Side-chain substitutions in a nanobody designed against a YciI family protein

The starting design was a 119-residue nanobody that rested all three CDR loops against helices, strands and a loop of its target, a YciI family protein from Pseudonocardiaceae. All structures and outcomes here came from a computer model, and are plausible predictions that no experiment has checked.

Target: MIVLELAFTDAPERLAARPAHRQRLAELHADGRLVMAGPWSDDSGALLIFRTDRAGLDEIMATDPYYSTPGVTIAALREWQPIIE

Starting nanobody: EVQLLESGGGLVQPGGSLRLSCAASGRNVSFMPMAWFRQAPGKERELVSEINYQGYTKYADSVKGRFTISRDNSKNTLYLQMNSLKPEDTAVYYCNAADLWNGKIYNYWGQGTLVTVSS

The two are predicted to dock like this:
Amino acid sequence: MIVLELAFTDAPERLAARPAHRQRLAELHADGRLVMAGPWSDDSGALLIFRTDRAGLDEIMATDPYYSTPGVTIAALREWQPIIE
Amino acid sequence: EVQLLESGGGLVQPGGSLRLSCAASGRNVSFMPMAWFRQAPGKERELVSEINYQGYTKYADSVKGRFTISRDNSKNTLYLQMNSLKPEDTAVYYCNAADLWNGKIYNYWGQGTLVTVSS
């Protein structure tokens, strides 16, 4: 699995882009590529967990404008092997 | 694996212009910081310009106001517009992409393209 962590800053463009982004996440969840996703409780960032390889995640991120929207920064991108699911 | 291929180098007179391109393949590079470096004969490789994935740019003092870095993520390509070229700009120009992955930085390099500025 791959873990993507986002960091947020105050930008109205981020909030405007969020509904379309969340629709894309719902589609990815429905097809099994997204395990779970959500913001930190203070909305300072988000955690996303993908069941893809690196090339698959690169394509997902490139086709969703949210990840390049003002106020969104990629904080970490790491492989993860859960022992409990 | 990312492969980087530079093009657009050549011979140009002082005061002329060239546009370098760096085509990336193997993976999408849209979320990687990218840069142009150059190496003149007998000198160390030096940073010319860099751009992060959000479009923020930096330039070496020697090229500010003359060179413009840009990227087109739909083409997976980095550019360097070089204006008001000087003989001192003569070098092999290298494309670089830096991938942050698993807490490490993986650097990818092109083979370079030669720029010669001579009257």

Residues are numbered sequentially along each chain, not by an antibody scheme. CDR1 lay against a target helix, CDR2 hydrogen-bonded to the backbone at target Val72 and Ile74, and CDR3 met target Arg54 and the strand from Leu77 to Glu79. Each round altered the baseline, the best design up to that point.

The first round tried Tyr53His in CDR2. The tyrosine hydrogen-bonded to the backbone of target Val72 and Ile74 and packed against Ile74. The prediction was essentially unchanged, and the baseline stayed. Histidine bonded to the backbone of target Tyr67 instead, perhaps compensating for the lost contacts.

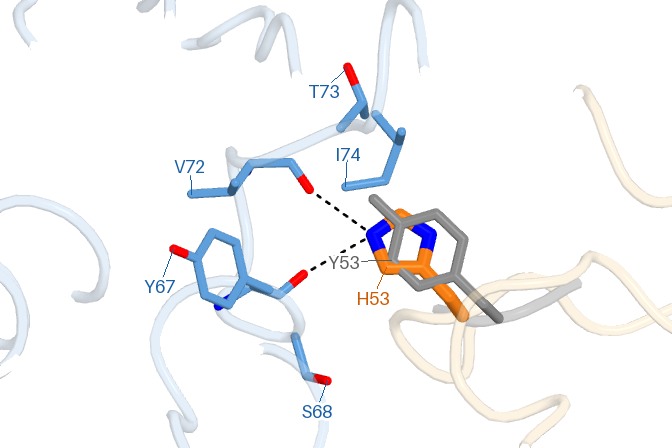
Tyr53His near target Tyr67, Val72 and Ile74, with the old side chain gray, the new one orange and target residues blue. These views use one predicted model apiece and draw its polar contacts as dashes; the text follows the consensus of the predictions, so the two can differ.

Next came Gln54Asn, at a CDR2 glutamine that hydrogen-bonded to the backbone of target Val72. The variant was predicted to bind worse, and the model could not place it reliably. Asparagine is one carbon shorter and may have fallen short in this version of the loop.

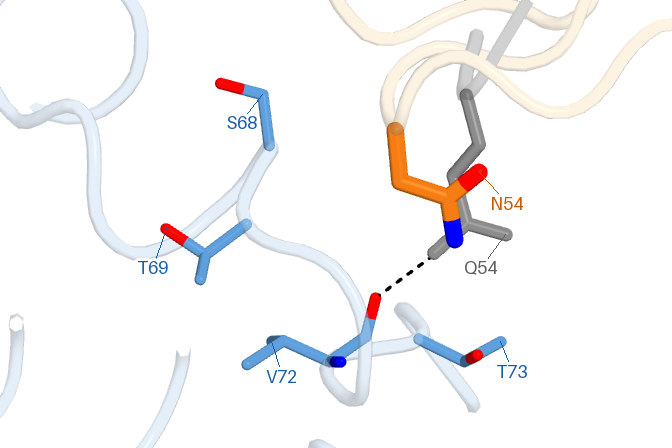
Gln54Asn beside target Val72 and Thr73.

Phe31Leu + Tyr53Phe changed that same tyrosine along with a CDR1 ring lying against target Met61, Ala62, Tyr67 and Ile74. The pair came out far behind in the prediction, with no dependable pose. Altered packing and the missing hydroxyl could both have contributed.

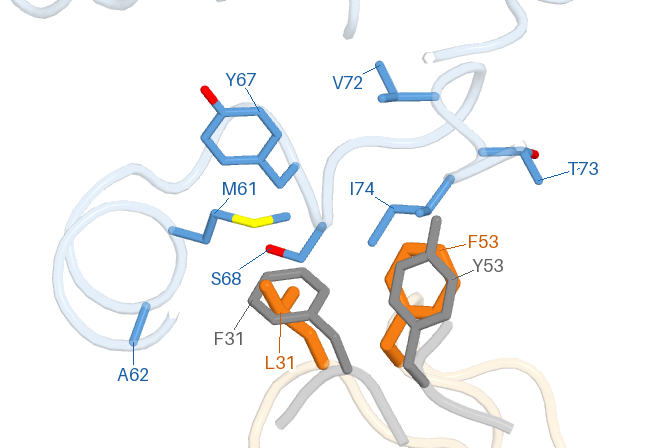
Phe31Leu + Tyr53Phe among target Met61, Tyr67, Val72 and Ile74.

Arg27Tyr replaced a CDR1 arginine close to the like-charged target Arg54. By the model, this variant was less likely to bind, and its placement was uncertain. Removing a repulsion would ordinarily help, so that contact did not explain the result.

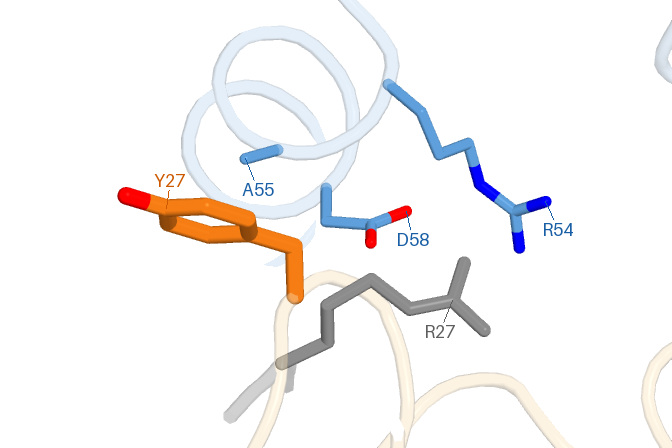
Arg27Tyr, overlaid on the baseline pose, near target Arg54 and Asp58.

Tyr53Phe was then tried alone, on the tyrosine bonded to the backbone of target Val72 and Ile74. The modelled interface deteriorated, and no clear pose emerged. Phenylalanine lacks only the hydroxyl, which suggested that hydrogen bonding mattered here.

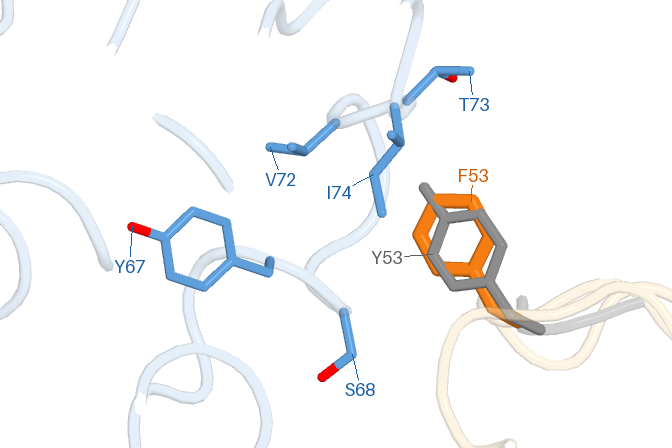
Tyr53Phe facing target Val72 and Ile74.

Arg27Val + Asn102Glu altered the arginine near target Arg54 and a CDR3 asparagine. The latter paired backbone to backbone with target Leu77, and both packed against Glu79 and bonded to its backbone. Predicted binding was far worse, and the pose unresolved. A glutamate beside target Glu79 might be repelled, although neither substitution was tested alone.

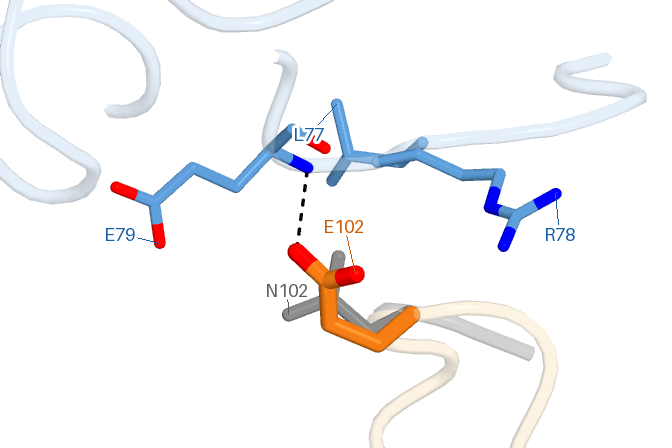
Asn102Glu alongside target Leu77, Arg78 and Glu79.

Trp101Arg exchanged the CDR3 tryptophan nestled among target Ile2, Arg54, Leu77, Arg78 and Glu79. The model judged binding far less likely and found no convincing arrangement. Arginine probably could not replace the broad ring, and it brought positive charge toward two target arginines.

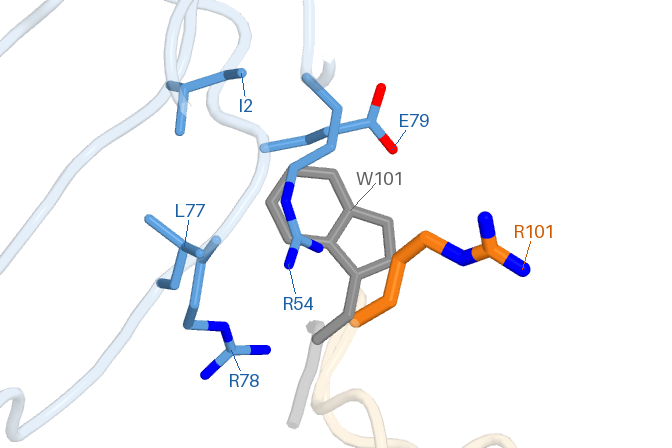
Trp101Arg, overlaid on the baseline pose, among target Ile2, Arg54, Leu77 and Arg78.

Trp101Asn put a small, neutral amide into the same patch around target Ile2 and Leu77. It fell far behind in the prediction, again without a reliable pose. Loss of the ring's packing, common to both variants, was the likeliest cause.

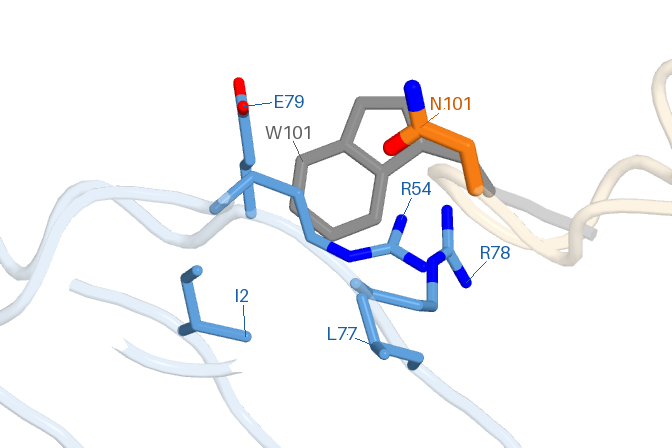
Trp101Asn near target Ile2, Arg54 and Leu77.

Tyr53Met returned to the tyrosine facing target Val72 and Ile74. The design was predicted to bind worse, and its position was doubtful. Like phenylalanine, methionine offers no side-chain hydrogen-bond donor, which the target backbone apparently needed.

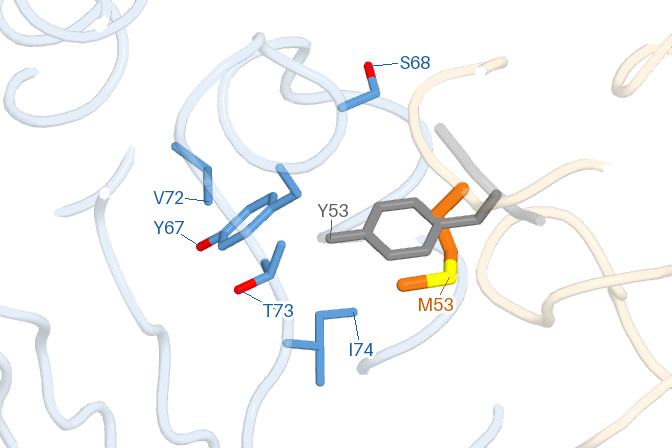
Tyr53Met next to target Val72 and Ile74.

Asn102Ser shortened the residue that met target Leu77 and Glu79. The modelled interface deteriorated sharply, leaving no trustworthy pose. Serine could in principle keep the backbone pairing, so the asparagine side chain itself seemed important.

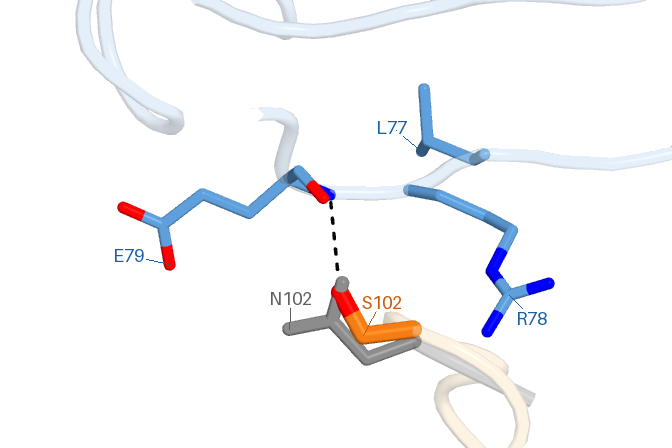
Asn102Ser by target Leu77 and Glu79.

Tyr53Asn + Gln54Asn changed both CDR2 residues that bonded to the backbone of target Val72. The pair came out ahead in the prediction and became the baseline. Binder Asn53 bonded to the backbone of target Tyr67, Val72 and Ile74, and still packed against Ile74. Binder Asn54 kept the Val72 backbone bond, packed against that residue and added a bond to target Thr73. Meanwhile, binder Phe31 lost touch with target Ile74, and binder Trp101 with target Arg78.

Two short amides may have let the loop sit closer. Gln54Asn alone had been unfavorable, so its effect evidently depended on its neighbor, but Tyr53Asn was never tested separately.

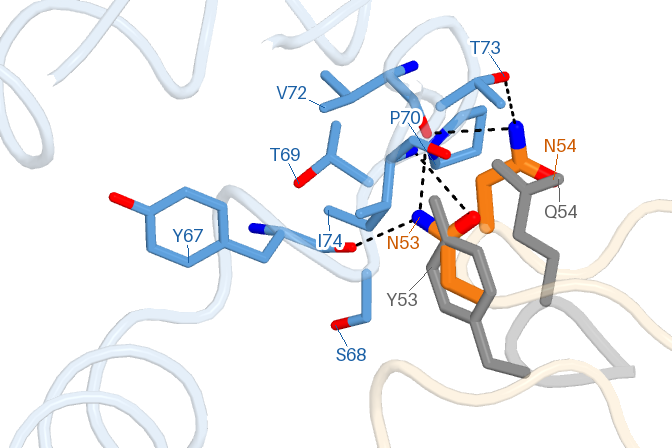
Tyr53Asn + Gln54Asn against target Tyr67, Val72, Thr73 and Ile74.

Phe31Ile replaced the CDR1 ring, which now leaned on target Asp58, Met61 and Leu77. The modelled interface improved greatly, and the substitution was kept. Isoleucine touched only target Met61. Elsewhere, binder framework residue Asn73 gained a hydrogen bond to target Ser68 and Trp101 regained target Arg78, while Asn53 lost its bond to target Ile74. The smaller side chain may have let the whole nanobody settle better. Leucine had been tried only alongside Tyr53Phe, so size alone was not established as the cause.

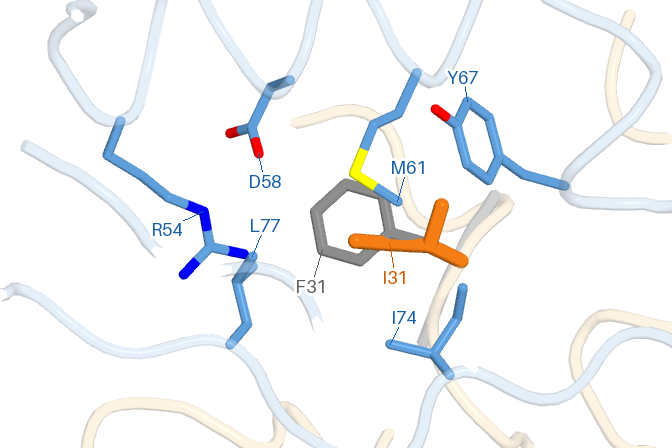
Phe31Ile near target Asp58, Met61 and Leu77.

Asp99Tyr substituted the CDR3 aspartate that formed a salt bridge with target Arg54. Predicted binding was worse. Tyrosine packed against the arginine, but this presumably did not make up for the lost charge pair.

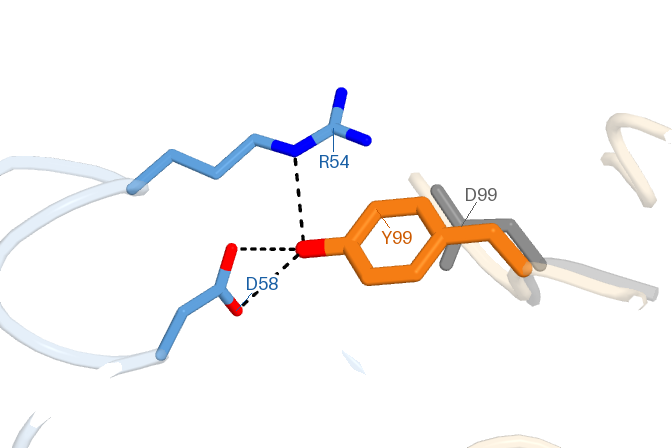
Asp99Tyr beside target Arg54 and Asp58.

Asn54Leu targeted the CDR2 amide bonded to target Thr73 and the Val72 backbone. By the model, the variant was far less likely to bind, and it had no settled pose. Leucine is similar in size, so its inability to make those hydrogen bonds was probably responsible.

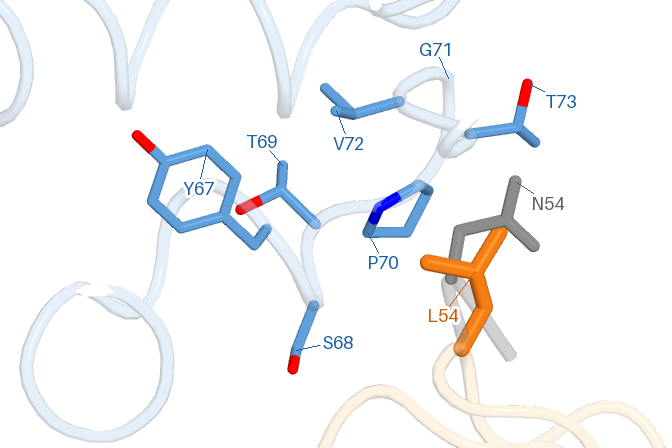
Asn54Leu next to target Val72 and Thr73.

Leu100Lys changed a CDR3 leucine that only grazed target Ile74 and Leu77. The variant was predicted to bind better and became the baseline. Lysine merely brushed target Leu77, so the contacts offered no clear explanation.

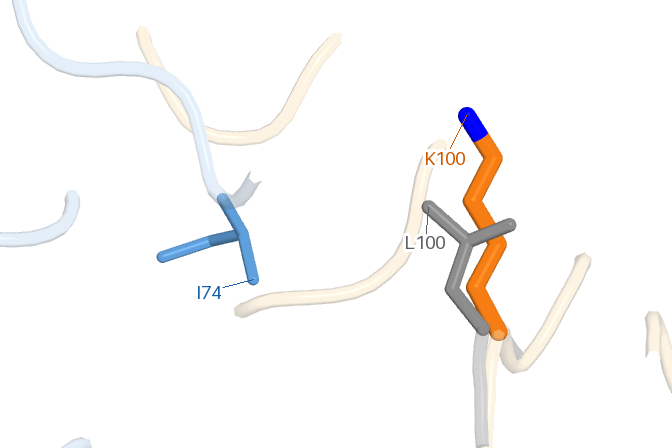
Leu100Lys near target Ile74.

Asn53Thr replaced the CDR2 amide that bonded to the backbone of target Tyr67 and Val72 and packed against Ile74. It came out behind in the prediction. Threonine kept the packing but neither bond. Binder Ile31 gained contact with target Ile74, while binder Asn73 lost its bond to target Ser68. Threonine's hydroxyl probably sat too near its own main chain to reach the target backbone.

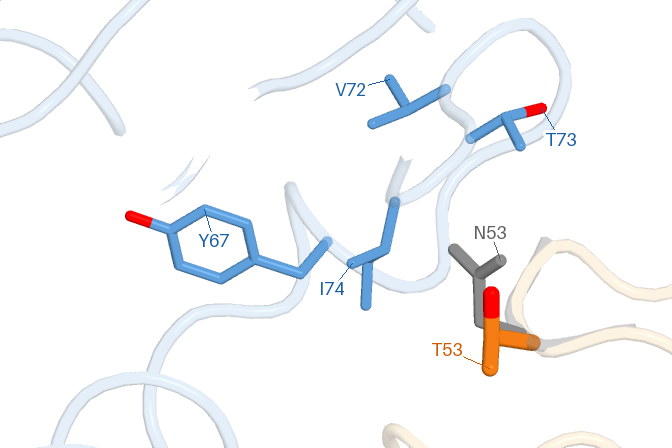
Asn53Thr among target Tyr67, Val72 and Ile74.

The best design carried Phe31Ile + Tyr53Asn + Gln54Asn + Leu100Lys. It was predicted to bind far better than the starting nanobody, and the model was confident in its interface.

Final nanobody: EVQLLESGGGLVQPGGSLRLSCAASGRNVSIMPMAWFRQAPGKERELVSEINNNGYTKYADSVKGRFTISRDNSKNTLYLQMNSLKPEDTAVYYCNAADKWNGKIYNYWGQGTLVTVSS

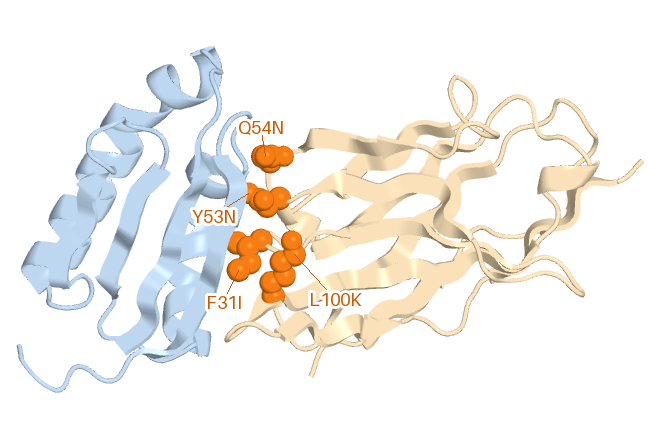
The whole final complex, with the target pale blue, the nanobody pale orange and the substituted side chains as orange spheres.

For this target, the predictions favored hydrogen-bonding side chains in CDR2, best of all asparagines at both 53 and 54, facing target Tyr67, Val72 and Thr73. In CDR3 they favored a large aromatic at 101 over the patch around target Ile2 and Leu77, asparagine at 102 against target Glu79, and an acid at 99 opposite target Arg54. Lysine was preferred to leucine at 100, for unclear reasons.

In CDR1, isoleucine at 31 against target Met61 was preferred to phenylalanine once both CDR2 asparagines were present. Arg27 was worth keeping despite its like-charged neighbor, perhaps because it could form a salt bridge with target Asp58, as it did in the final model. Binder Asn28, Tyr56 and Asn73 also contacted the target but were never varied.

The predictions argued against nonpolar side chains at 53 or 54, threonine at 53, shortening 54 while 53 remained tyrosine, and giving up Asp99, Trp101 or Asn102.